# Side-chain changes in a minibinder against bacterial acylphosphatase

Target, bacterial acylphosphatase: MEKTAFKALVSGMVQGVGYRYYAAREASTFQITGYVKNLPDGRVEVFAEGSREDLDQFLEKLRRGPRFGFVEHVEVEWLDYEARFKKFSIEAGY

Starting minibinder: LKEIIEKFKLNGEDIEDLKDLLFMIDSGDYEAVKNVVKQLENMKPKSEEERKIREDQLEFYKALIELAESQ

A model of the two together, with the target as the first chain:
Amino acid sequence: MEKTAFKALVSGMVQGVGYRYYAAREASTFQITGYVKNLPDGRVEVFAEGSREDLDQFLEKLRRGPRFGFVEHVEVEWLDYEARFKKFSIEAGY
Amino acid sequence: LKEIIEKFKLNGEDIEDLKDLLFMIDSGDYEAVKNVVKQLENMKPKSEEERKIREDQLEFYKALIELAESQ
């Protein structure tokens, strides 16, 4: 039933501004699993699984970002749902 | 903390974001927050609105760092 996934690459002033915590908090308001992590190039990577409706709303929050950060661009790749995760986690990426 | 909330007119969602920044500083991720200040100082705003945003964010992060260092 309408389950899907995406990987988003978030650019801007998004590391050091609490973006990962913001993403996890927003994800908790939906039925979403996946992860968020910092990348070495300064972007934030978000992988999310859930209903398309929940993911669309979550993506809107990701485009907004936390108050004291600045999101310039969000690149989104929609993927098949594979039930890869049981929760939404902050990963110690880079 | 109360002074920052009032000065920057933070709403409920803003306060959750502020709590995250305070947690990052308290947990030892302090250098990441200082790097944001360096990024803002090197920013070249393209409009009066961007310059005002840059200055407001600089004021905020400097106040946040000062609060953290007074503890």

All structures and effects on binding were predicted by computation, not measured.

## 1. L1P

L1P, at the binder's N-terminus, was predicted to be beneficial. Neither leucine nor proline kept a stable contact with the target, so the contacts did not explain the gain. This variant became the parent for the next mutation.

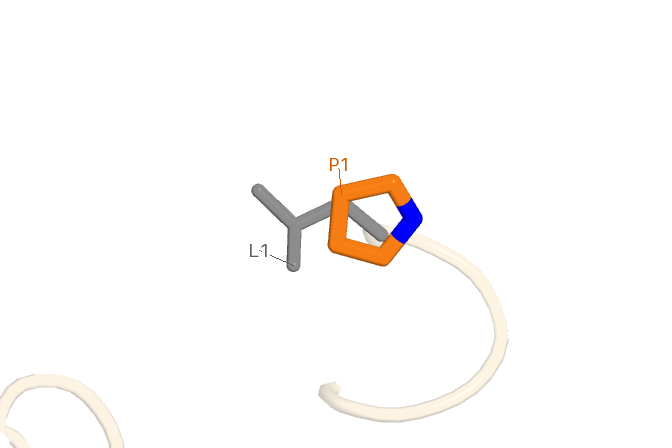
L1P, with the old side chain in gray and the new in orange; target residues, blue in close-ups, are too distant to appear here. Throughout, dashed lines are the polar contacts of just the one model drawn; the text goes by what most predictions agree on, which may be fewer bonds.

## 2. Y61H

Y61H, in binder helix 4, underperformed in silico. Histidine preserved the tyrosine's hydrogen bond to the backbone of target F68 but no longer packed against that residue, and binder Q57 lost its hydrogen bond to the target G69 backbone. The larger ring probably covered F68 better, and Y61 was retained.

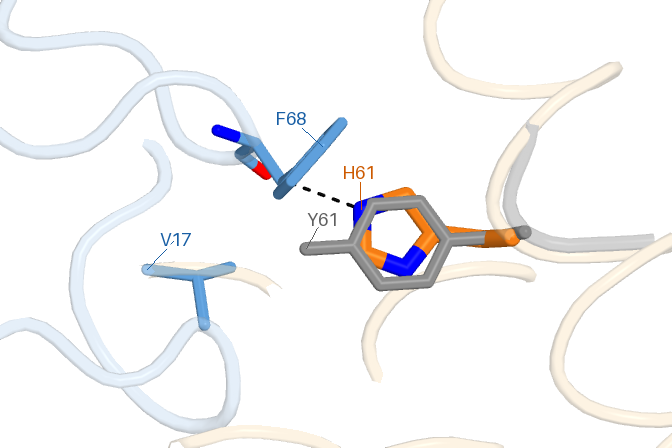
Y61H beside target V17 and F68.

## 3. L21N

The calculation strongly disfavored L21N, in binder helix 2. Leucine had rested against target V17 and F68, hydrophobic residues from two separate loops. A polar amide presumably suited this patch poorly, although the variant could not be placed reliably enough to examine its contacts. The parent was kept.

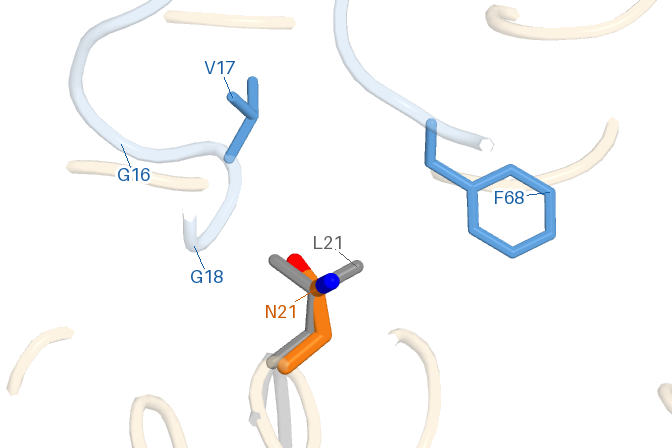
L21N with target G16, V17, G18 and F68.

## 4. D17H

By the model, D17H made the design less likely to bind. The aspartate, in binder helix 2, had formed a salt bridge with target R25 and a hydrogen bond to the R67 backbone. Histidine lost both, hydrogen-bonding to R25 instead and adding target Y22 to its packing partners P66 and F68. The ring may have fitted awkwardly despite the added contact, and it was not adopted.

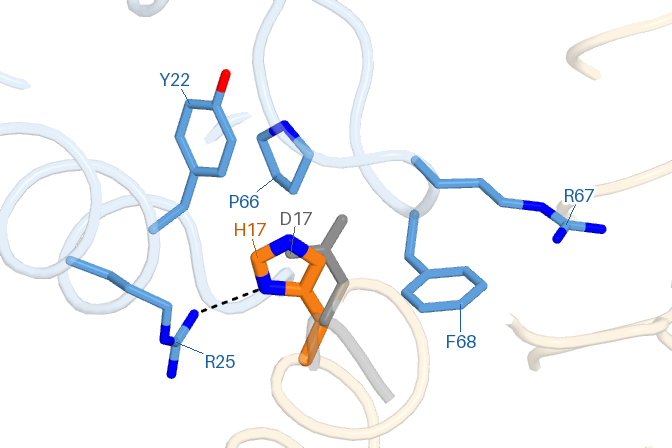
D17H among target Y22, R25, P66, R67 and F68.

## 5. E16S

E16S, also in helix 2, was predicted to be harmful and was set aside. Glutamate had lain against target R25, which the shorter serine only grazed. Binder D29 gained a salt bridge with target R20, but binder I53 and Q57 lost contacts with target F70 and G69, respectively. Reduced reach and the loss of negative charge beside an arginine may both have contributed.

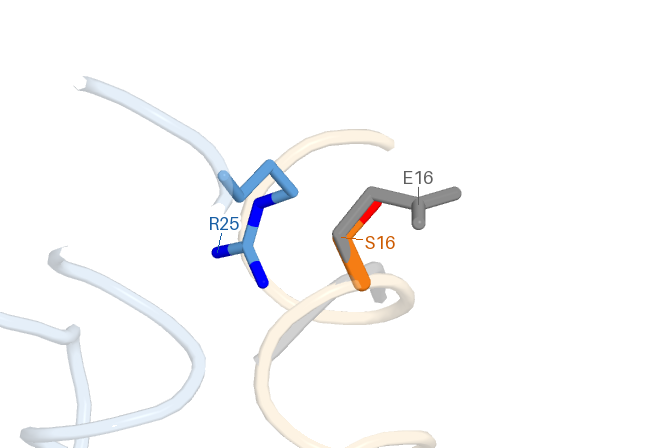
E16S next to target R25.

## 6. M24V

M24V was disfavored by the calculation. From binder helix 2, methionine had spanned target G16 and Y21, whereas valine reached only Y21. Glycine leaves the backbone open to close packing, which a long, flexible side chain probably exploited better than a short, branched one. Methionine stayed.

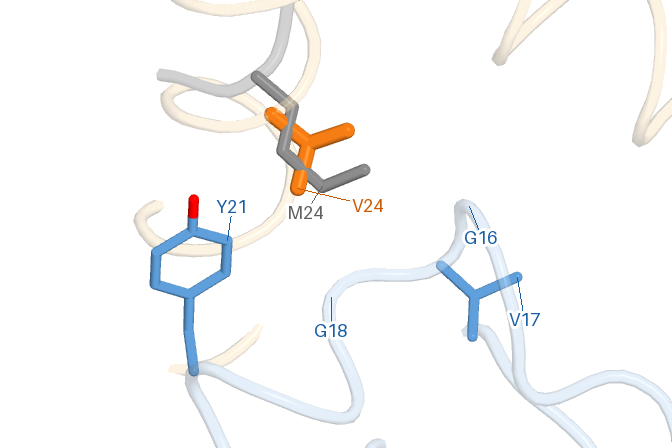
M24V with target G16, V17, G18 and Y21.

## 7. D29E

D29E, in a binder loop, outperformed the parent in silico by a wide margin. Aspartate had only brushed target R20 and Y21, while glutamate formed a salt bridge with R20 and a hydrogen bond to Y21. One extra methylene apparently brought the same charge within reach, outweighing lost packing between binder I53 and target F70. The parent became L1P+D29E.

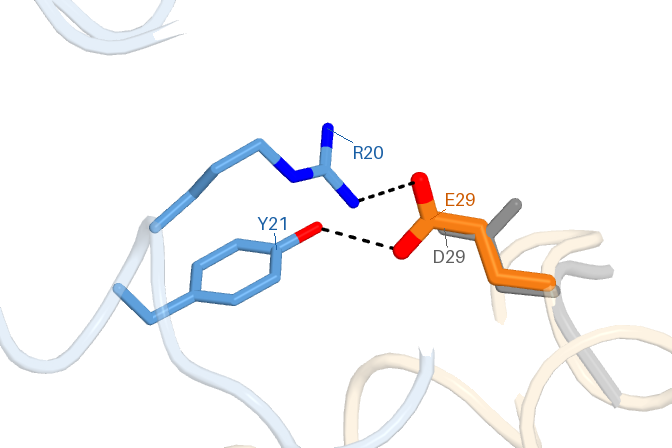
D29E beside target R20 and Y21.

## 8. L21N

On the new parent, L21N was predicted to be strongly deleterious. Asparagine hydrogen-bonded to the backbone of target V17 but gave up leucine's packing against V17 and F68. Among other shifts, binder E29 lost its links to target R20 and Y21. A hydrogen bond seemed a poor substitute for hydrophobic contact here, and leucine was retained.

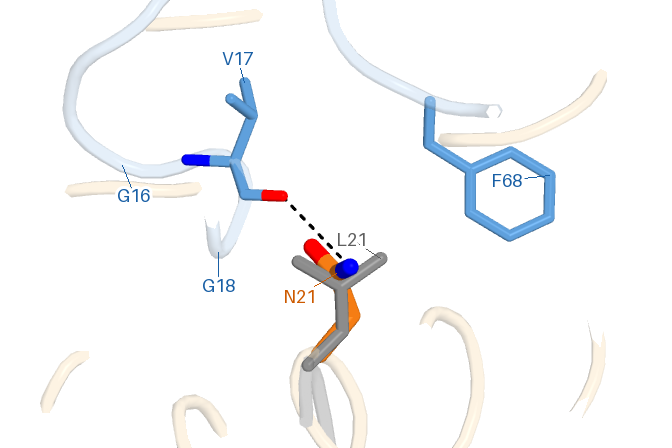
L21N near target G16, V17, G18 and F68.

## 9. F60L

The F60L variant, altered in binder helix 4, was less likely to bind, by the model. Leucine still touched target F68, but binder L10 lost contact with that residue while binder L18 gained it. These and other mixed changes gave no clear explanation, though a broad aromatic ring may have organized the packing around F68 better. The parent was unchanged.

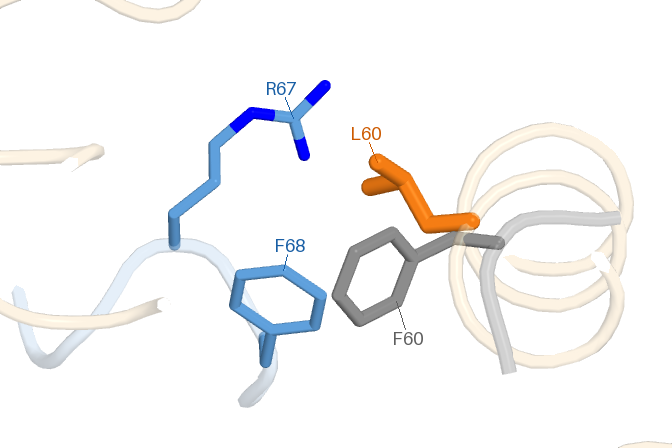
F60L with target R67 and F68.

## 10. M24T

M24T underperformed severely in silico and was discarded. Threonine kept the contact with target G16 but lost Y21, the reverse of valine. Binder E29 also lost its hydrogen bond to target Y21, and binder Q39 left target M13. New contacts elsewhere did not compensate. Again a short side chain seemed unable to span the site, and its polarity may have added to the cost.

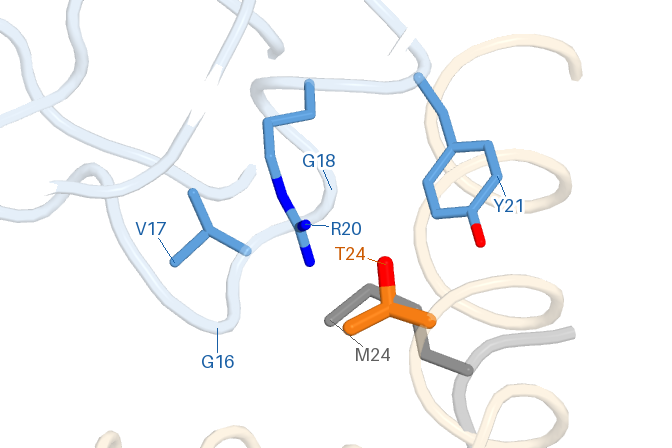
M24T among target G16, V17, G18, R20 and Y21.

## 11. D20E

D20E, in binder helix 2, was strongly disfavored by the calculation. Glutamate preserved the packing against target Y21 and the salt bridge with R25, and even added a hydrogen bond to the Y22 backbone. The contacts therefore did not account for the result. Extra length may have introduced strain where aspartate already reached its partners, and aspartate was kept.

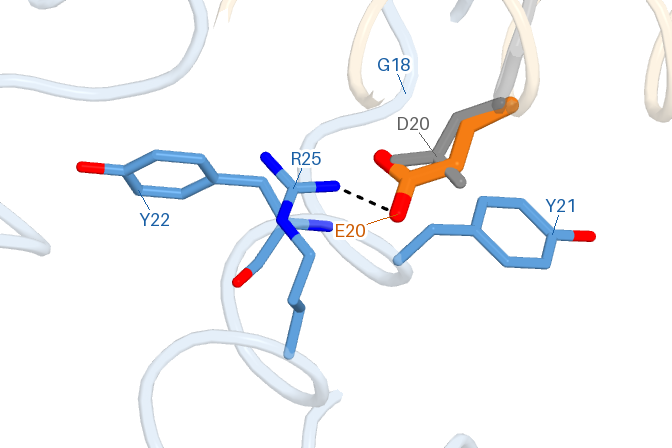
D20E with target G18, Y21, Y22 and R25.

## 12. E16S

Repeated on L1P+D29E, E16S was again predicted to be deleterious. This time serine maintained the packing against target R25, while binder E13 switched its salt bridge from target R64 to R67 and binder D14 stopped packing against R67. Lost negative charge, common to both serine variants, was thus a more consistent explanation than lost packing on R25. The parent stood.

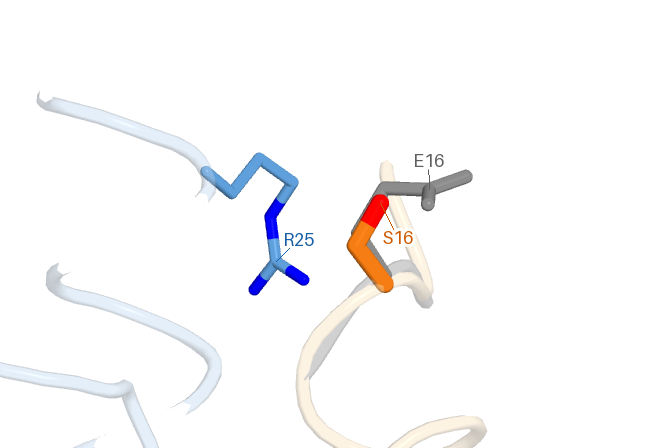
E16S beside target R25.

## 13. M24W

By the model, M24W left the design far less likely to bind. No dependable arrangement of the complex emerged, so the new contacts were unknown. The rigid indole was plausibly too bulky for the space methionine had occupied against target G16 and Y21. The mutation was dropped.

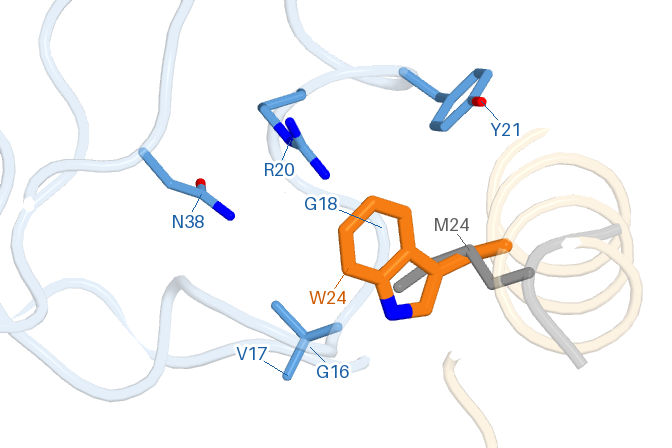
M24W with target G16, V17, G18, R20 and Y21.

## 14. D17W

D17W was predicted to be very harmful and was not kept. Tryptophan still packed against target P66 and F68, but exchanged aspartate's links to R25 and the R67 backbone for a hydrogen bond to the target V17 backbone. Binder L10 and L21 both lost contact with target F68, although binder F8 gained it. As with histidine, a ring may have crowded the site.

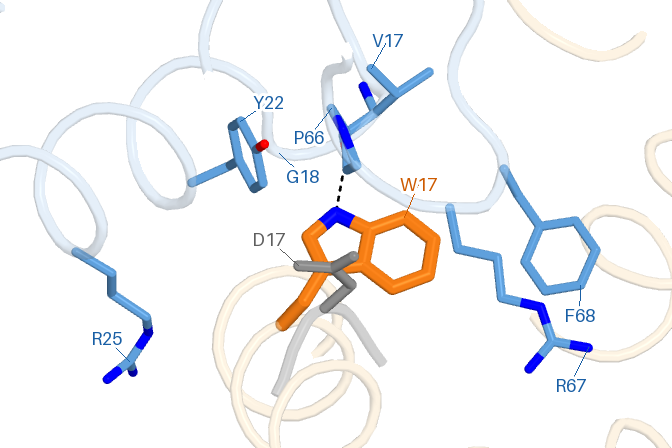
D17W among target V17, Y22, R25, P66, R67 and F68.

## 15. D17Q

The calculation favored D17Q. Glutamine also gave up the links to target R25 and R67, but it hydrogen-bonded to the backbones of target V17 and F68 while still packing against P66 and F68. Its slender amide, both donor and acceptor, probably suited the junction of these two loops.

Elsewhere, binder F8 and D14 gained contacts with target R67 and F68, respectively, while binder L21 lost target F68 and binder E29 lost its hydrogen bond to target Y21. The parent became L1P+D17Q+D29E.

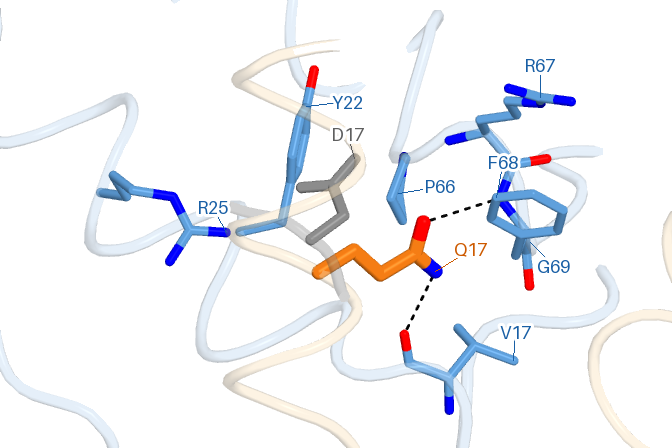
D17Q among target V17, R25, P66, R67 and F68.

## 16. D56L

D56L, in binder helix 4, was predicted to be roughly neutral. Aspartate had formed a salt bridge with target R67, which leucine scarcely reached. That bridge apparently contributed little, perhaps because binder D14 also paired with the arginine. The mutation was not carried forward.

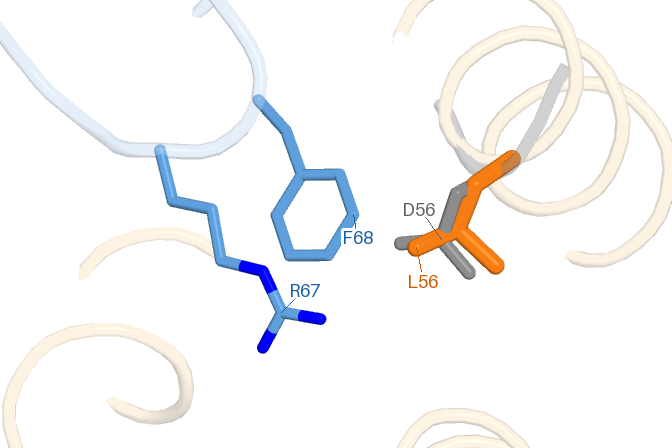
D56L near target R67 and F68.

## 17. E29P

E29P greatly underperformed the parent in silico. Proline removed the salt bridge with target R20 and made no lasting contact of its own. Binder D14, M43 and R54 also lost packing contacts. The result supported the importance of a carboxylate reaching R20, although proline may also have distorted the binder loop. Glutamate remained.

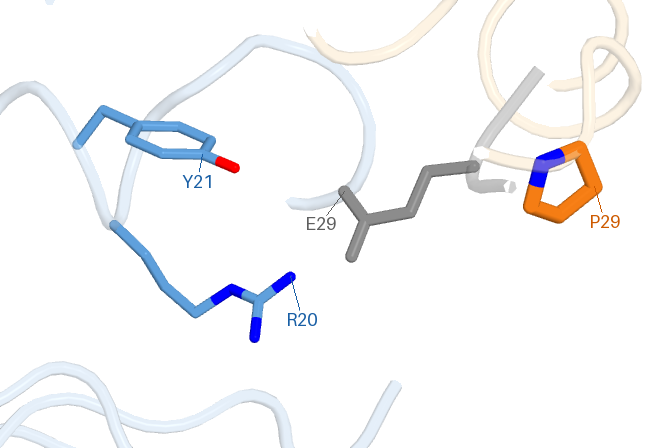
E29P with target R20 and Y21.

## 18. M43Y

M43Y, in a binder loop, was neither favored nor disfavored by the calculation. Methionine had packed against target M13, and tyrosine leaned on target F70 instead. One hydrophobic contact with a strand residue seemed about as useful as the other, and the parent was retained.

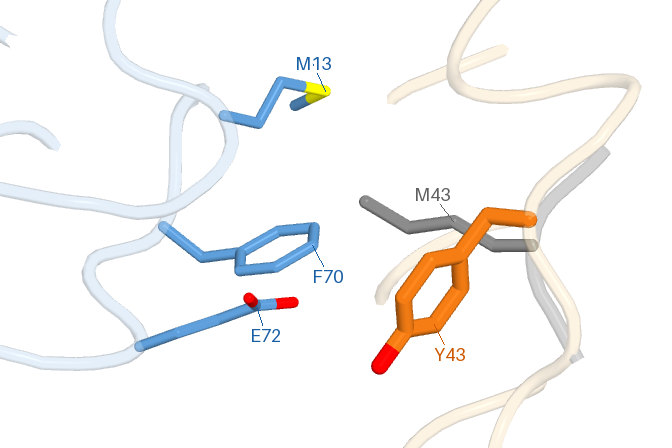
M43Y with target M13, F70 and E72.

## The final design and what the target prefers

The best design was L1P+D17Q+D29E, which far outperformed the starting minibinder in silico and had a confidently predicted interface.

Final sequence: PKEIIEKFKLNGEDIEQLKDLLFMIDSGEYEAVKNVVKQLENMKPKSEEERKIREDQLEFYKALIELAESQ

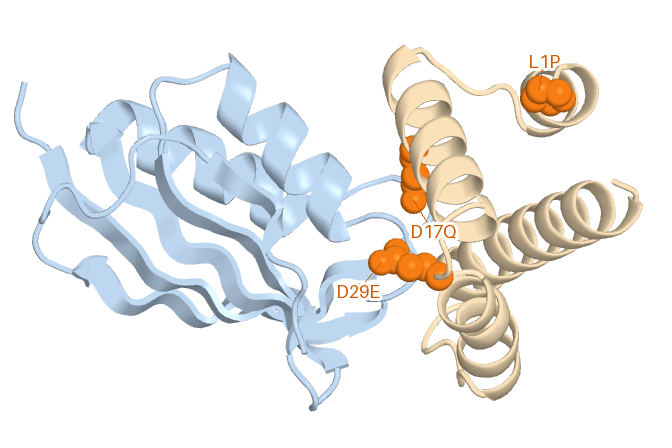
The final complex, with the target in pale blue, the binder in pale orange and the side chains changed by L1P+D17Q+D29E as orange spheres.

The predictions favored a hydrophobic center, with binder L21 against target V17, a long, flexible M24 across target G16 and Y21, and aromatic F60 and Y61 against target F68. Within this center, glutamine was the preferred residue of those tried at binder position 17, where it linked the backbones of two target loops.

Around the center, the predictions favored acidic side chains of suitable length: glutamate at binder position 29 for target R20, and glutamate at 16 and aspartate at 20 for target R25. Binder positions 43 and 56 each tolerated the one substitution tried, and proline at position 1 was favored without a steady contact.

The binder changes to avoid, by the model, were asparagine at 21, short branched or very bulky residues at 24, aromatic rings at 17, smaller side chains at 60 and 61, a longer acid at 20, and removal of the carboxylate at 16 or 29.